Binder substitutions against a Bacillales arabinofuranosidase

A tryptophan in a loop is the most distinctive residue of this site on the target, an arabinofuranosidase from Bacillales. The binder was a helical minibinder of 93 residues. All structures and outcomes here were computed, so each verdict on binding is a prediction from a modelled interface, not a measurement.

Target sequence: MAWRSFQSFNFQDRFIRHQNFLGELTPIQENSNLDRMDATFNLEWVDESRNLVRFRSYNYPNSFLRHQDFRIKLHAENPADPLMQADSTFVIEPGLAYPYGWEFVSFRCTNPNLSNWYIRHANFHLYISSINPNDELGRKDATFRITNPAILWPR

Starting binder: DSDSDSDSDSDIAKQLKKLAEEYAKDQMEKFFNDDGTIKDIDLLIIDLELLLIYLNYLYRKGGKGEKKKLKKAIKELEKILRKTRRLARRRNQ

A model of the two together, with the target as the first chain:
Amino acid sequence: MAWRSFQSFNFQDRFIRHQNFLGELTPIQENSNLDRMDATFNLEWVDESRNLVRFRSYNYPNSFLRHQDFRIKLHAENPADPLMQADSTFVIEPGLAYPYGWEFVSFRCTNPNLSNWYIRHANFHLYISSINPNDELGRKDATFRITNPAILWPR
Amino acid sequence: DSDSDSDSDSDIAKQLKKLAEEYAKDQMEKFFNDDGTIKDIDLLIIDLELLLIYLNYLYRKGGKGEKKKLKKAIKELEKILRKTRRLARRRNQ
């Protein structure tokens, strides 16, 4: 898969990025190469037939977004740590807030103990949380639009 | 679809038909010049991958009869995607 950025469904001026090795949701200053790099990930296939993906950082190319203690963090690959590999792998699915098109997506955890848990923002930080289907705000918080990568946006 | 005793199966068939129609319209307007050449091969690859994501999702939800049709469509899409990715690599070299 290619380099991409991920726009919040309900805060459309904000994108998934890493900052201080944590997952955050911030505006991206178009004149800041650092902001644009931080918001750019390679959405890599782990298993295309099962919609399994990982988020490789553009500017930390050996590091992936992963959950740990319910917080999204940016951590380096560790081949000796199968928990890191599992916690950095997500199921990409139609967006919980708008499942009728394909540009909006949600990212579900693969850990069987975290069934129905998704990447979501809260107070502009990224977490994983269980998302109640009747919670419209939770569904919106867990829905993102795939865009062209921030590093390639026009200036 | 009043003759279906499974809403899940009928809903999947309707979703697949709607997706195919929407994809065809977007493909003509977004990705091809009037002369049939490709405007932007990287955008086409992205759109095909998103379509594959949606078809795989529907495959996991479908009944056995629908899974056979979806698997065939997925396999054809995967073939198209491989050819398109090869074309993109050659043009970048």

At the start, the binder's third helix supplied most of the contacts, touching target strand residues such as Arg4, Trp45 and Ile92 and loop residues such as Glu48, Asn51 and that tryptophan, Trp102. Every substitution below was in the binder, and each mutant was made from and compared with the parent, meaning the best design up to that point.

1. Glu49→Tyr replaced a helix 3 glutamate that lay against target Met1 and formed a salt bridge with target Arg4. The substitution was predicted to be harmful. No reliable bound arrangement emerged, plausibly because a neutral ring could not replace the charge pairing with the arginine.

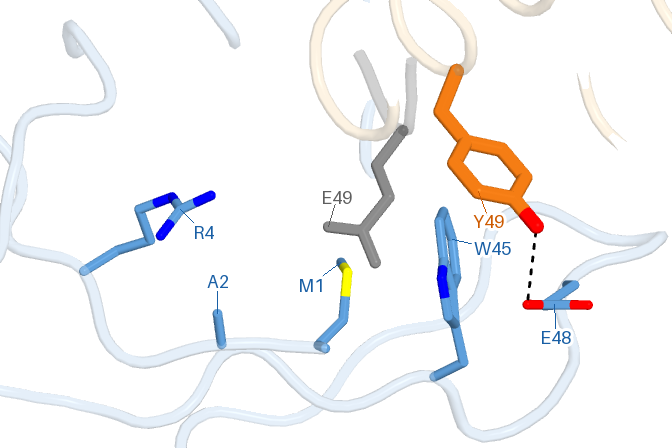
Glu49→Tyr near target Met1, Arg4 and Trp45, with the old side chain in gray, the new one in orange and target residues in blue. Dashes in these pictures mark polar contacts in a single prediction; the text counts only contacts that most of the models share.

2. Asp47→Glu + Leu51→Phe + Ile53→Arg changed helix 3, where Asp47 and Leu51 only grazed target Trp102, while Ile53 rested on target Trp45 and Ile92 and made a backbone hydrogen bond to target Asn51. The predicted effect was negative, and the binder could not be placed with confidence. A charge on that hydrophobic patch was a likely cause, though the substitutions were not separated.

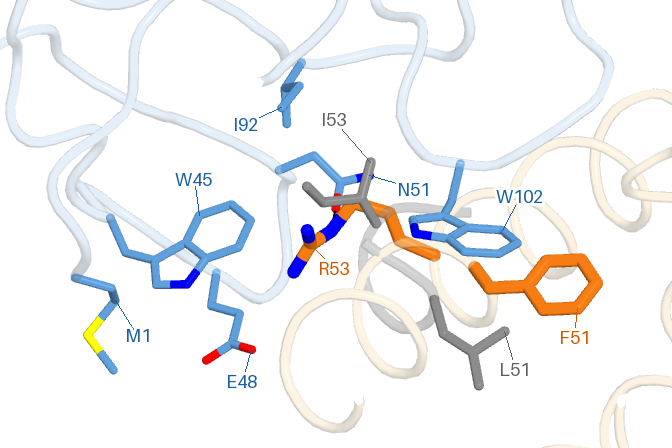
Ile53→Arg and Leu51→Phe with target Trp45, Asn51, Ile92 and Trp102.

3. Glu22→Leu altered a helix 1 residue that had no consistent contact with the target. This was predicted to be harmful and left the binding mode uncertain. The contacts offered no explanation.

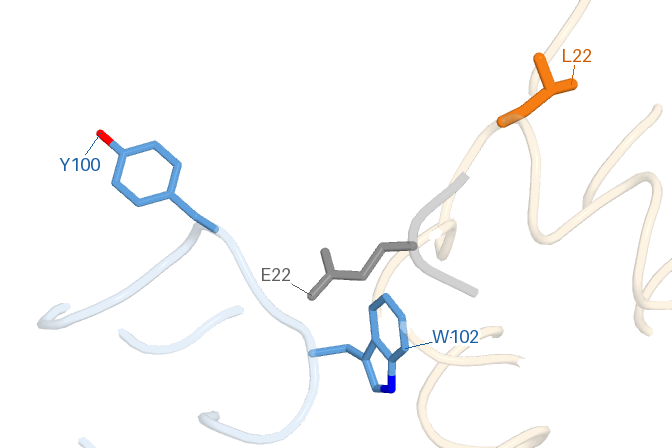
Glu22→Leu overlaid on the parent's pose, with target Tyr100 and Trp102.

4. Asp47→Asn + Ile53→Lys + Arg60→Ala replaced the aspartate beside target Trp102, the isoleucine on target Trp45 and Ile92, and a helix 3 arginine near the like-charged target Arg108. Together they had a negative predicted effect, with no dependable complex. Any relief of repulsion at position 60 may have been outweighed by placing lysine on a nonpolar surface.

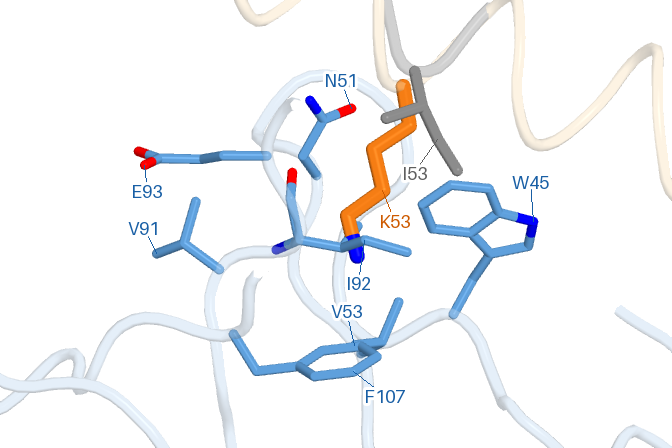
Ile53→Lys overlaid on the parent's pose, with target Trp45, Asn51, Ile92 and Glu93.

5. Glu49→Trp + Asn56→Leu removed the partner of target Arg4 and a helix 3 asparagine that touched target Ser49 and hydrogen bonded to target Asn51 and the backbone of target Glu48. The pair was predicted to be harmful. New contacts could not be assigned, but neither side chain could reproduce the polar interactions it displaced, so either might have been responsible.

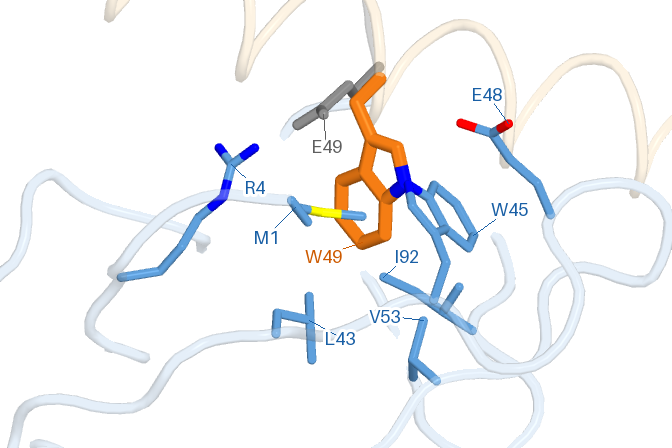
Glu49→Trp superimposed on the parent's pose, with target Met1, Arg4, Trp45 and Glu48.

6. Arg85→Pro exchanged a helix 4 arginine that formed a salt bridge with target Glu48. The predicted effect was negative, and the binder's position became doubtful. Proline lacks the backbone amide hydrogen that a helix relies on, so damage to helix 4 may have mattered more than the missing charge.

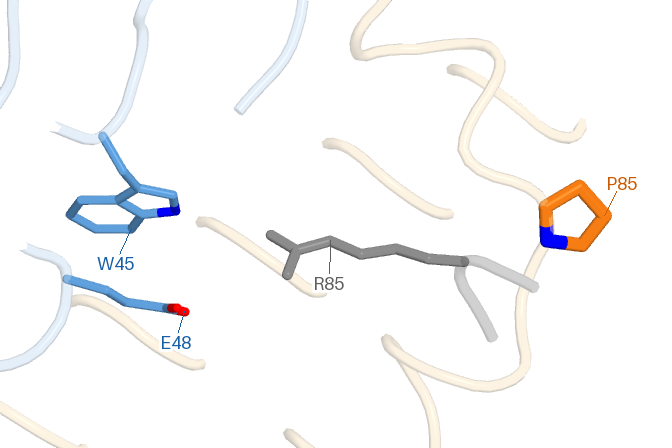
Arg85→Pro with target Trp45 and Glu48.

7. Glu49→Asp + Tyr54→Lys shortened the acid paired with target Arg4 and replaced a helix 3 tyrosine lying on target Pro94 and Trp102. This combination was predicted to be harmful and gave no trustworthy placement. Aspartate may have fallen short of the arginine, or lysine may have been a poor stand-in for a flat ring against proline and tryptophan.

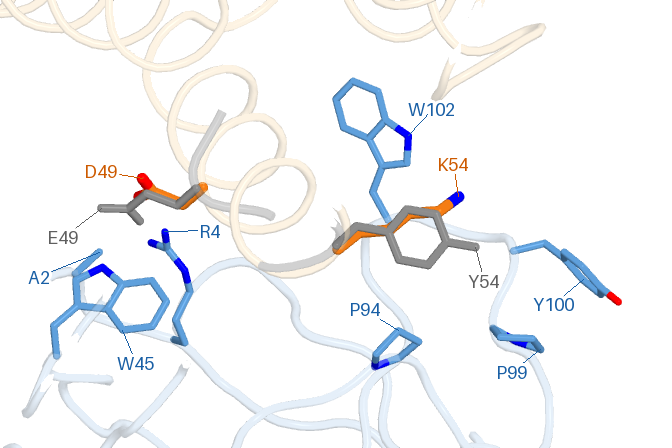
Glu49→Asp and Tyr54→Lys with target Arg4, Pro94 and Trp102.

8. Ile53→Lys, on its own, changed the residue seated on target Trp45 and Ile92. Its predicted effect was negative, again without a well-defined complex. This substitution was thus enough to do harm by itself, probably because burying a charged amine costs hydration that a hydrophobic patch cannot repay.

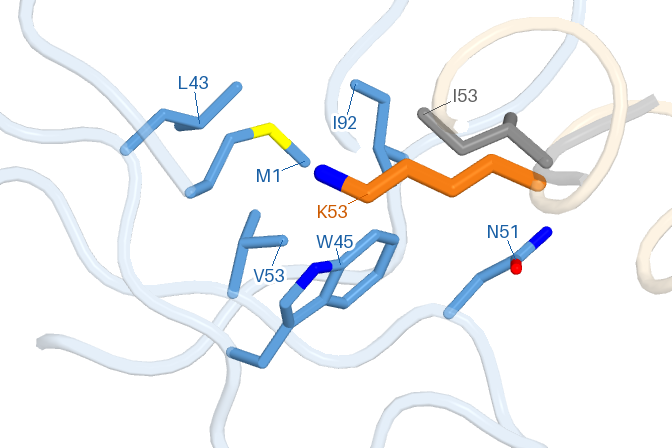
Ile53→Lys overlaid on the parent's pose, with target Met1, Trp45, Asn51 and Ile92.

9. Leu43→Met swapped a helix 3 leucine that just brushed target Asn148. The change was predicted to be harmful, so the starting design remained the parent. The modelled complex was unreliable, and so faint an original contact did little to explain the result.

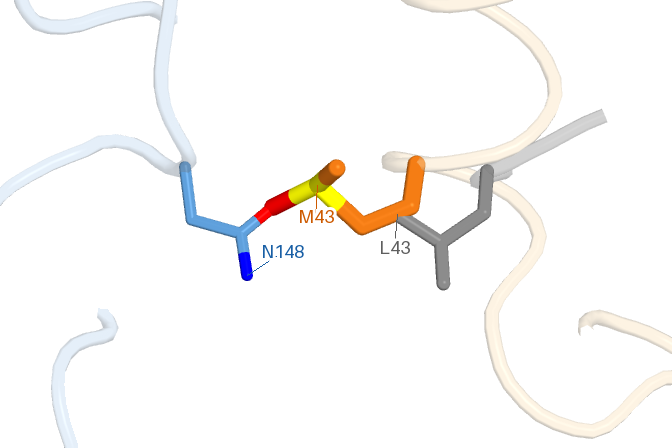
Leu43→Met with target Asn148.

10. Leu43→Asp + Leu50→Val replaced the same leucine by target Asn148 and another helix 3 leucine that leaned on target Trp102. The predicted effect was strongly positive, and this mutant became the parent. Asp43 hydrogen bonded to target Asn148, and Val50 touched target Trp102 and Glu103. Binder Ala24, Gln27 and Phe31 also closed in on the tryptophan. Elsewhere, binder Leu52 and Arg85 lost contact with target Glu48, as did binder Asn56 with target Ser49. A carboxylate suits an asparagine amide, and the smaller valine may have let the tryptophan loop settle closer, but neither substitution could be credited alone.

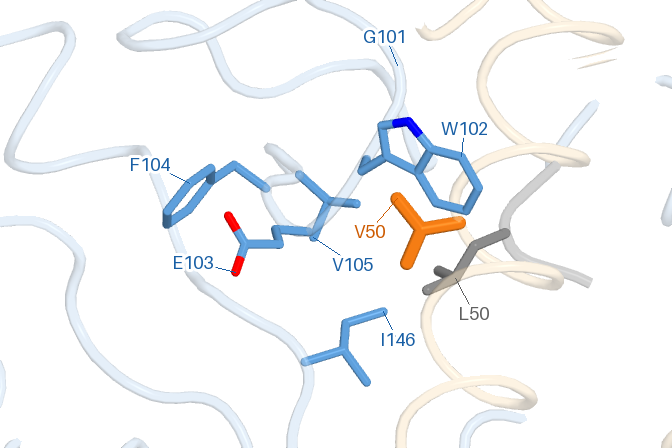
Leu50→Val with target Trp102, Glu103, Val105 and Ile146.

11. Asp43→His + Leu48→Phe changed the hydrogen bond partner of target Asn148 and a helix 3 leucine with no lasting target contact. The pair was predicted to be harmful and was not kept. His43 only skimmed target Glu103, Arg145 and Asn148, while Phe48 stayed out of the interface. Target Trp102 traded binder Ala24, Gln27 and Phe31 for Leu19 and Tyr23, and binder Tyr54 gained a hydrogen bond to the backbone of target Gly101. Losing the Asn148 bond and rearranging the tryptophan's surroundings may both have contributed.

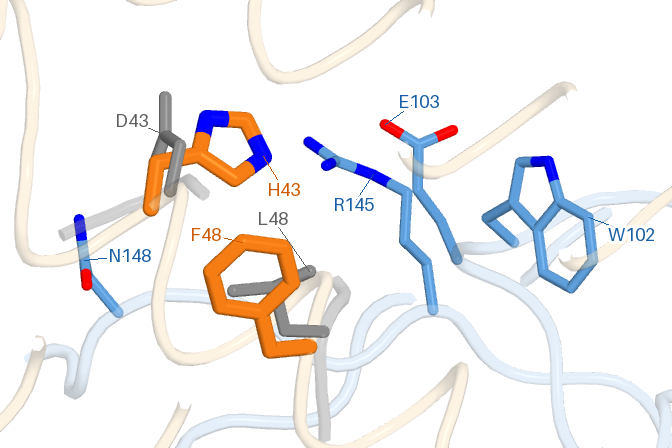
Asp43→His and Leu48→Phe with target Trp102, Glu103, Arg145 and Asn148.

12. Asp47→Ala trimmed a helix 3 aspartate that by now pressed against target Trp102. It was predicted to be helpful and was carried forward. Ala47 kept that contact and binder Ala20 joined it, while binder Gln27 gained a hydrogen bond to target Tyr98 and binder Phe31 reached target Glu103. A small methyl group was probably a better neighbor for the indole ring than a carboxylate, which prefers water.

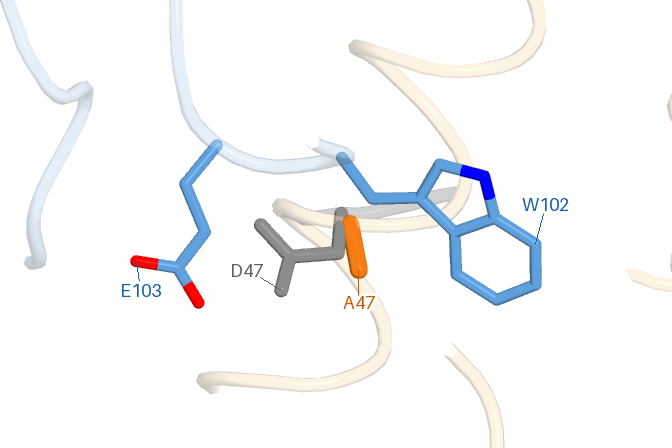
Asp47→Ala with target Trp102 and Glu103.

13. Ile46→Trp enlarged a helix 3 residue nestled among target Arg4, Ile146, Thr147 and Asn148. Here the predicted effect was strongly negative. No convincing complex formed, suggesting that a space suited to isoleucine had no room for an indole.

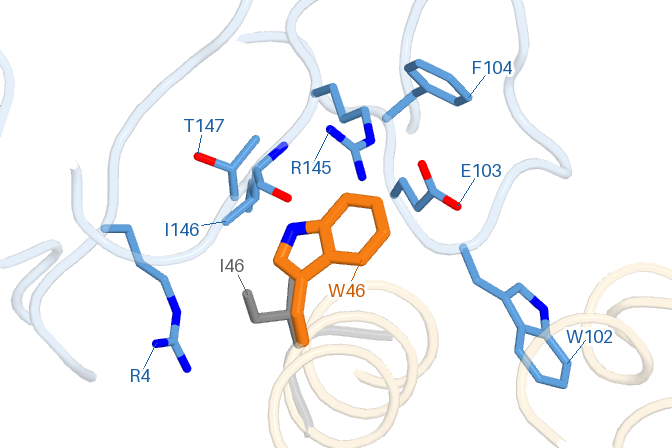
Ile46→Trp superimposed on the parent's pose, with target Arg4, Ile146 and Thr147.

14. Gln27→Asp + Ile53→Phe + Tyr57→Pro spanned helices 2 and 3. Gln27 had touched target Gly101 and Trp102 and hydrogen bonded to target Tyr98 and the Trp102 backbone. Ile53 had covered target Trp45, Ile92 and Glu93, and Tyr57 had lain on target Glu93 and Pro94. The set was predicted to be very harmful, leaving no credible placement. Proline in the main binding helix was an obvious suspect, though crowding at position 53 or lost bonds at position 27 could also have contributed.

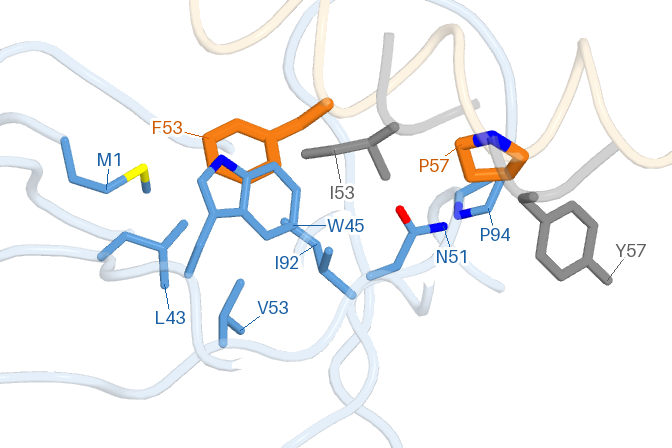
Ile53→Phe and Tyr57→Pro with target Trp45, Asn51, Ile92 and Pro94.

15. Leu51→Met + Ile53→His altered a leucine touching target Trp102 and the isoleucine over target Trp45, Ile92 and Glu93. A large negative effect was predicted, and the new contacts were too uncertain to read. A polar ring probably suited the isoleucine's patch poorly, although the methionine's share was unknown.

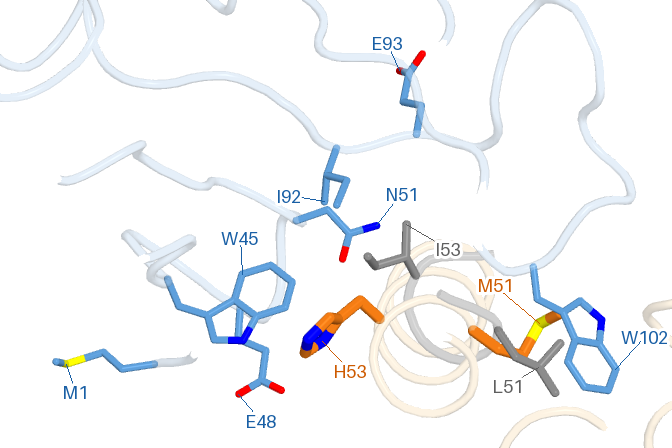
Ile53→His and Leu51→Met with target Trp45, Ile92, Glu93 and Trp102.

16. Ala24→Asp + Gln27→Ile + Glu78→Lys replaced a loop alanine in marginal contact with target Tyr100 and Trp102, the glutamine bonded to target Tyr98 and the Trp102 backbone, and a helix 4 glutamate with no persistent contact in the parent. The predicted effect was positive, making this the new parent. Asp24 lay against target Gly101 and Trp102 and hydrogen bonded to both the backbone and the side chain of the tryptophan. Ile27 kept a packing contact there but gave up the glutamine's hydrogen bonds, and Lys78 formed a salt bridge with target Glu48. Binder Lys30 reached the tryptophan as Leu16 and Ala20 left it, binder Leu52 regained target Glu48, and binder Phe31 lost target Glu103. The new polar pairings plausibly outweighed the losses, though no substitution was tested alone.

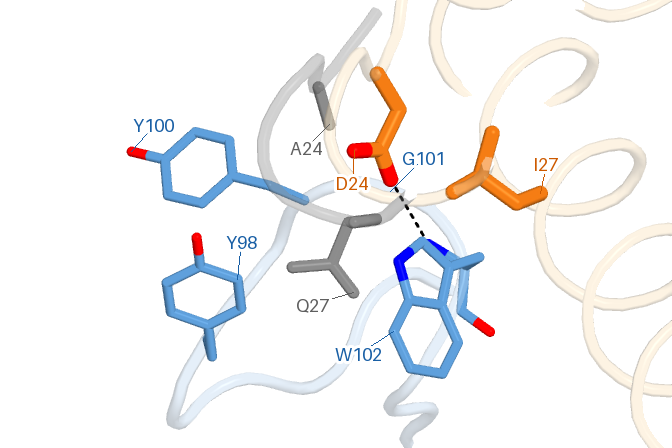
Gln27→Ile and Ala24→Asp with target Tyr98, Tyr100, Gly101 and Trp102.

17. Glu49→Arg reversed the charge of the residue that touched target Met1 and paired with target Arg4. It was predicted to be very harmful, and the parent was retained. Arg49 instead lay on target Trp45 and Glu48, forming a salt bridge with the latter, and the binder shifted. Binder Asp24 lost its bond to the target Trp102 backbone and approached the like-charged target Glu103, while binder Lys30 left the tryptophan to pair with that glutamate. The new salt bridges apparently could not make up for losing Arg4 and disturbing the loop contacts.

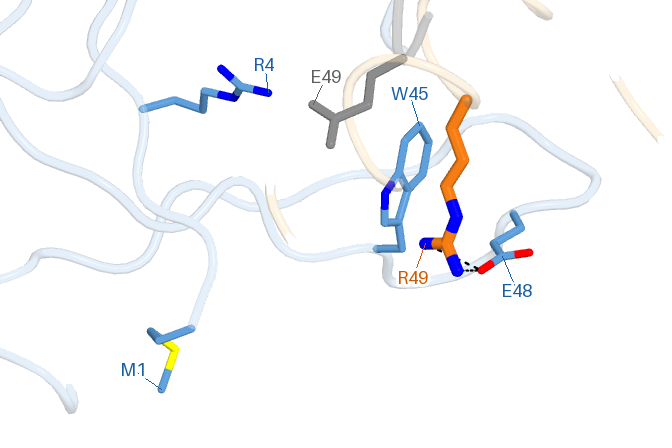
Glu49→Arg with target Met1, Arg4, Trp45 and Glu48.

The best design overall was mutant 16, which carried Ala24→Asp + Gln27→Ile + Leu43→Asp + Asp47→Ala + Leu50→Val + Glu78→Lys. It was predicted to bind far better than the start, and its interface was modelled with confidence.

Final binder: DSDSDSDSDSDIAKQLKKLAEEYDKDIMEKFFNDDGTIKDIDDLIIALEVLLIYLNYLYRKGGKGEKKKLKKAIKELKKILRKTRRLARRRNQ

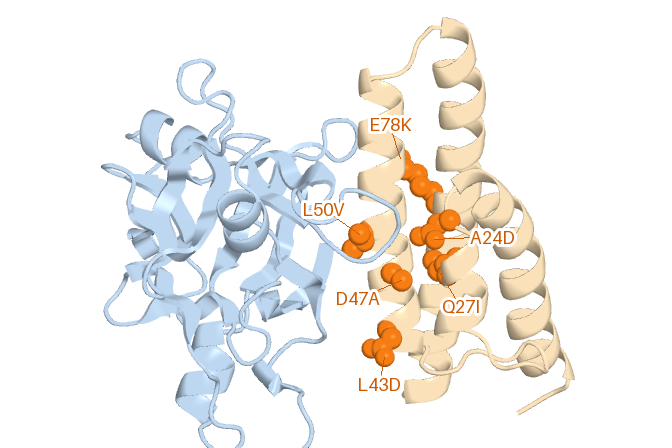
The whole final complex, with the target in pale blue, the binder in pale orange and side chains that differ from the start as orange spheres.

Against this target, the predictions favored surrounding Trp102. On the binder, that meant small nonpolar residues at positions 47 and 50, larger packing side chains such as Ile27, Lys30 and Phe31, and a hydrogen bond acceptor at position 24. They also favored designs with aspartate at 43 for target Asn148 and lysine at 78 for target Glu48. Of the retained substitutions, only Asp47→Ala was assessed alone.

Along helix 3, the predictions favored keeping isoleucine at 46 against target Arg4 and Ile146, glutamate at 49 for target Arg4, and isoleucine at 53 on target Trp45 and Ile92. Binder Tyr54 and Tyr57 over target Pro94, and binder Asn56 by target Asn51, also looked worth keeping, though they were changed only in combinations. The things to avoid were extra bulk at 46, loss or reversal of the charge at 49, charged and probably aromatic residues at 53, and proline within the helices.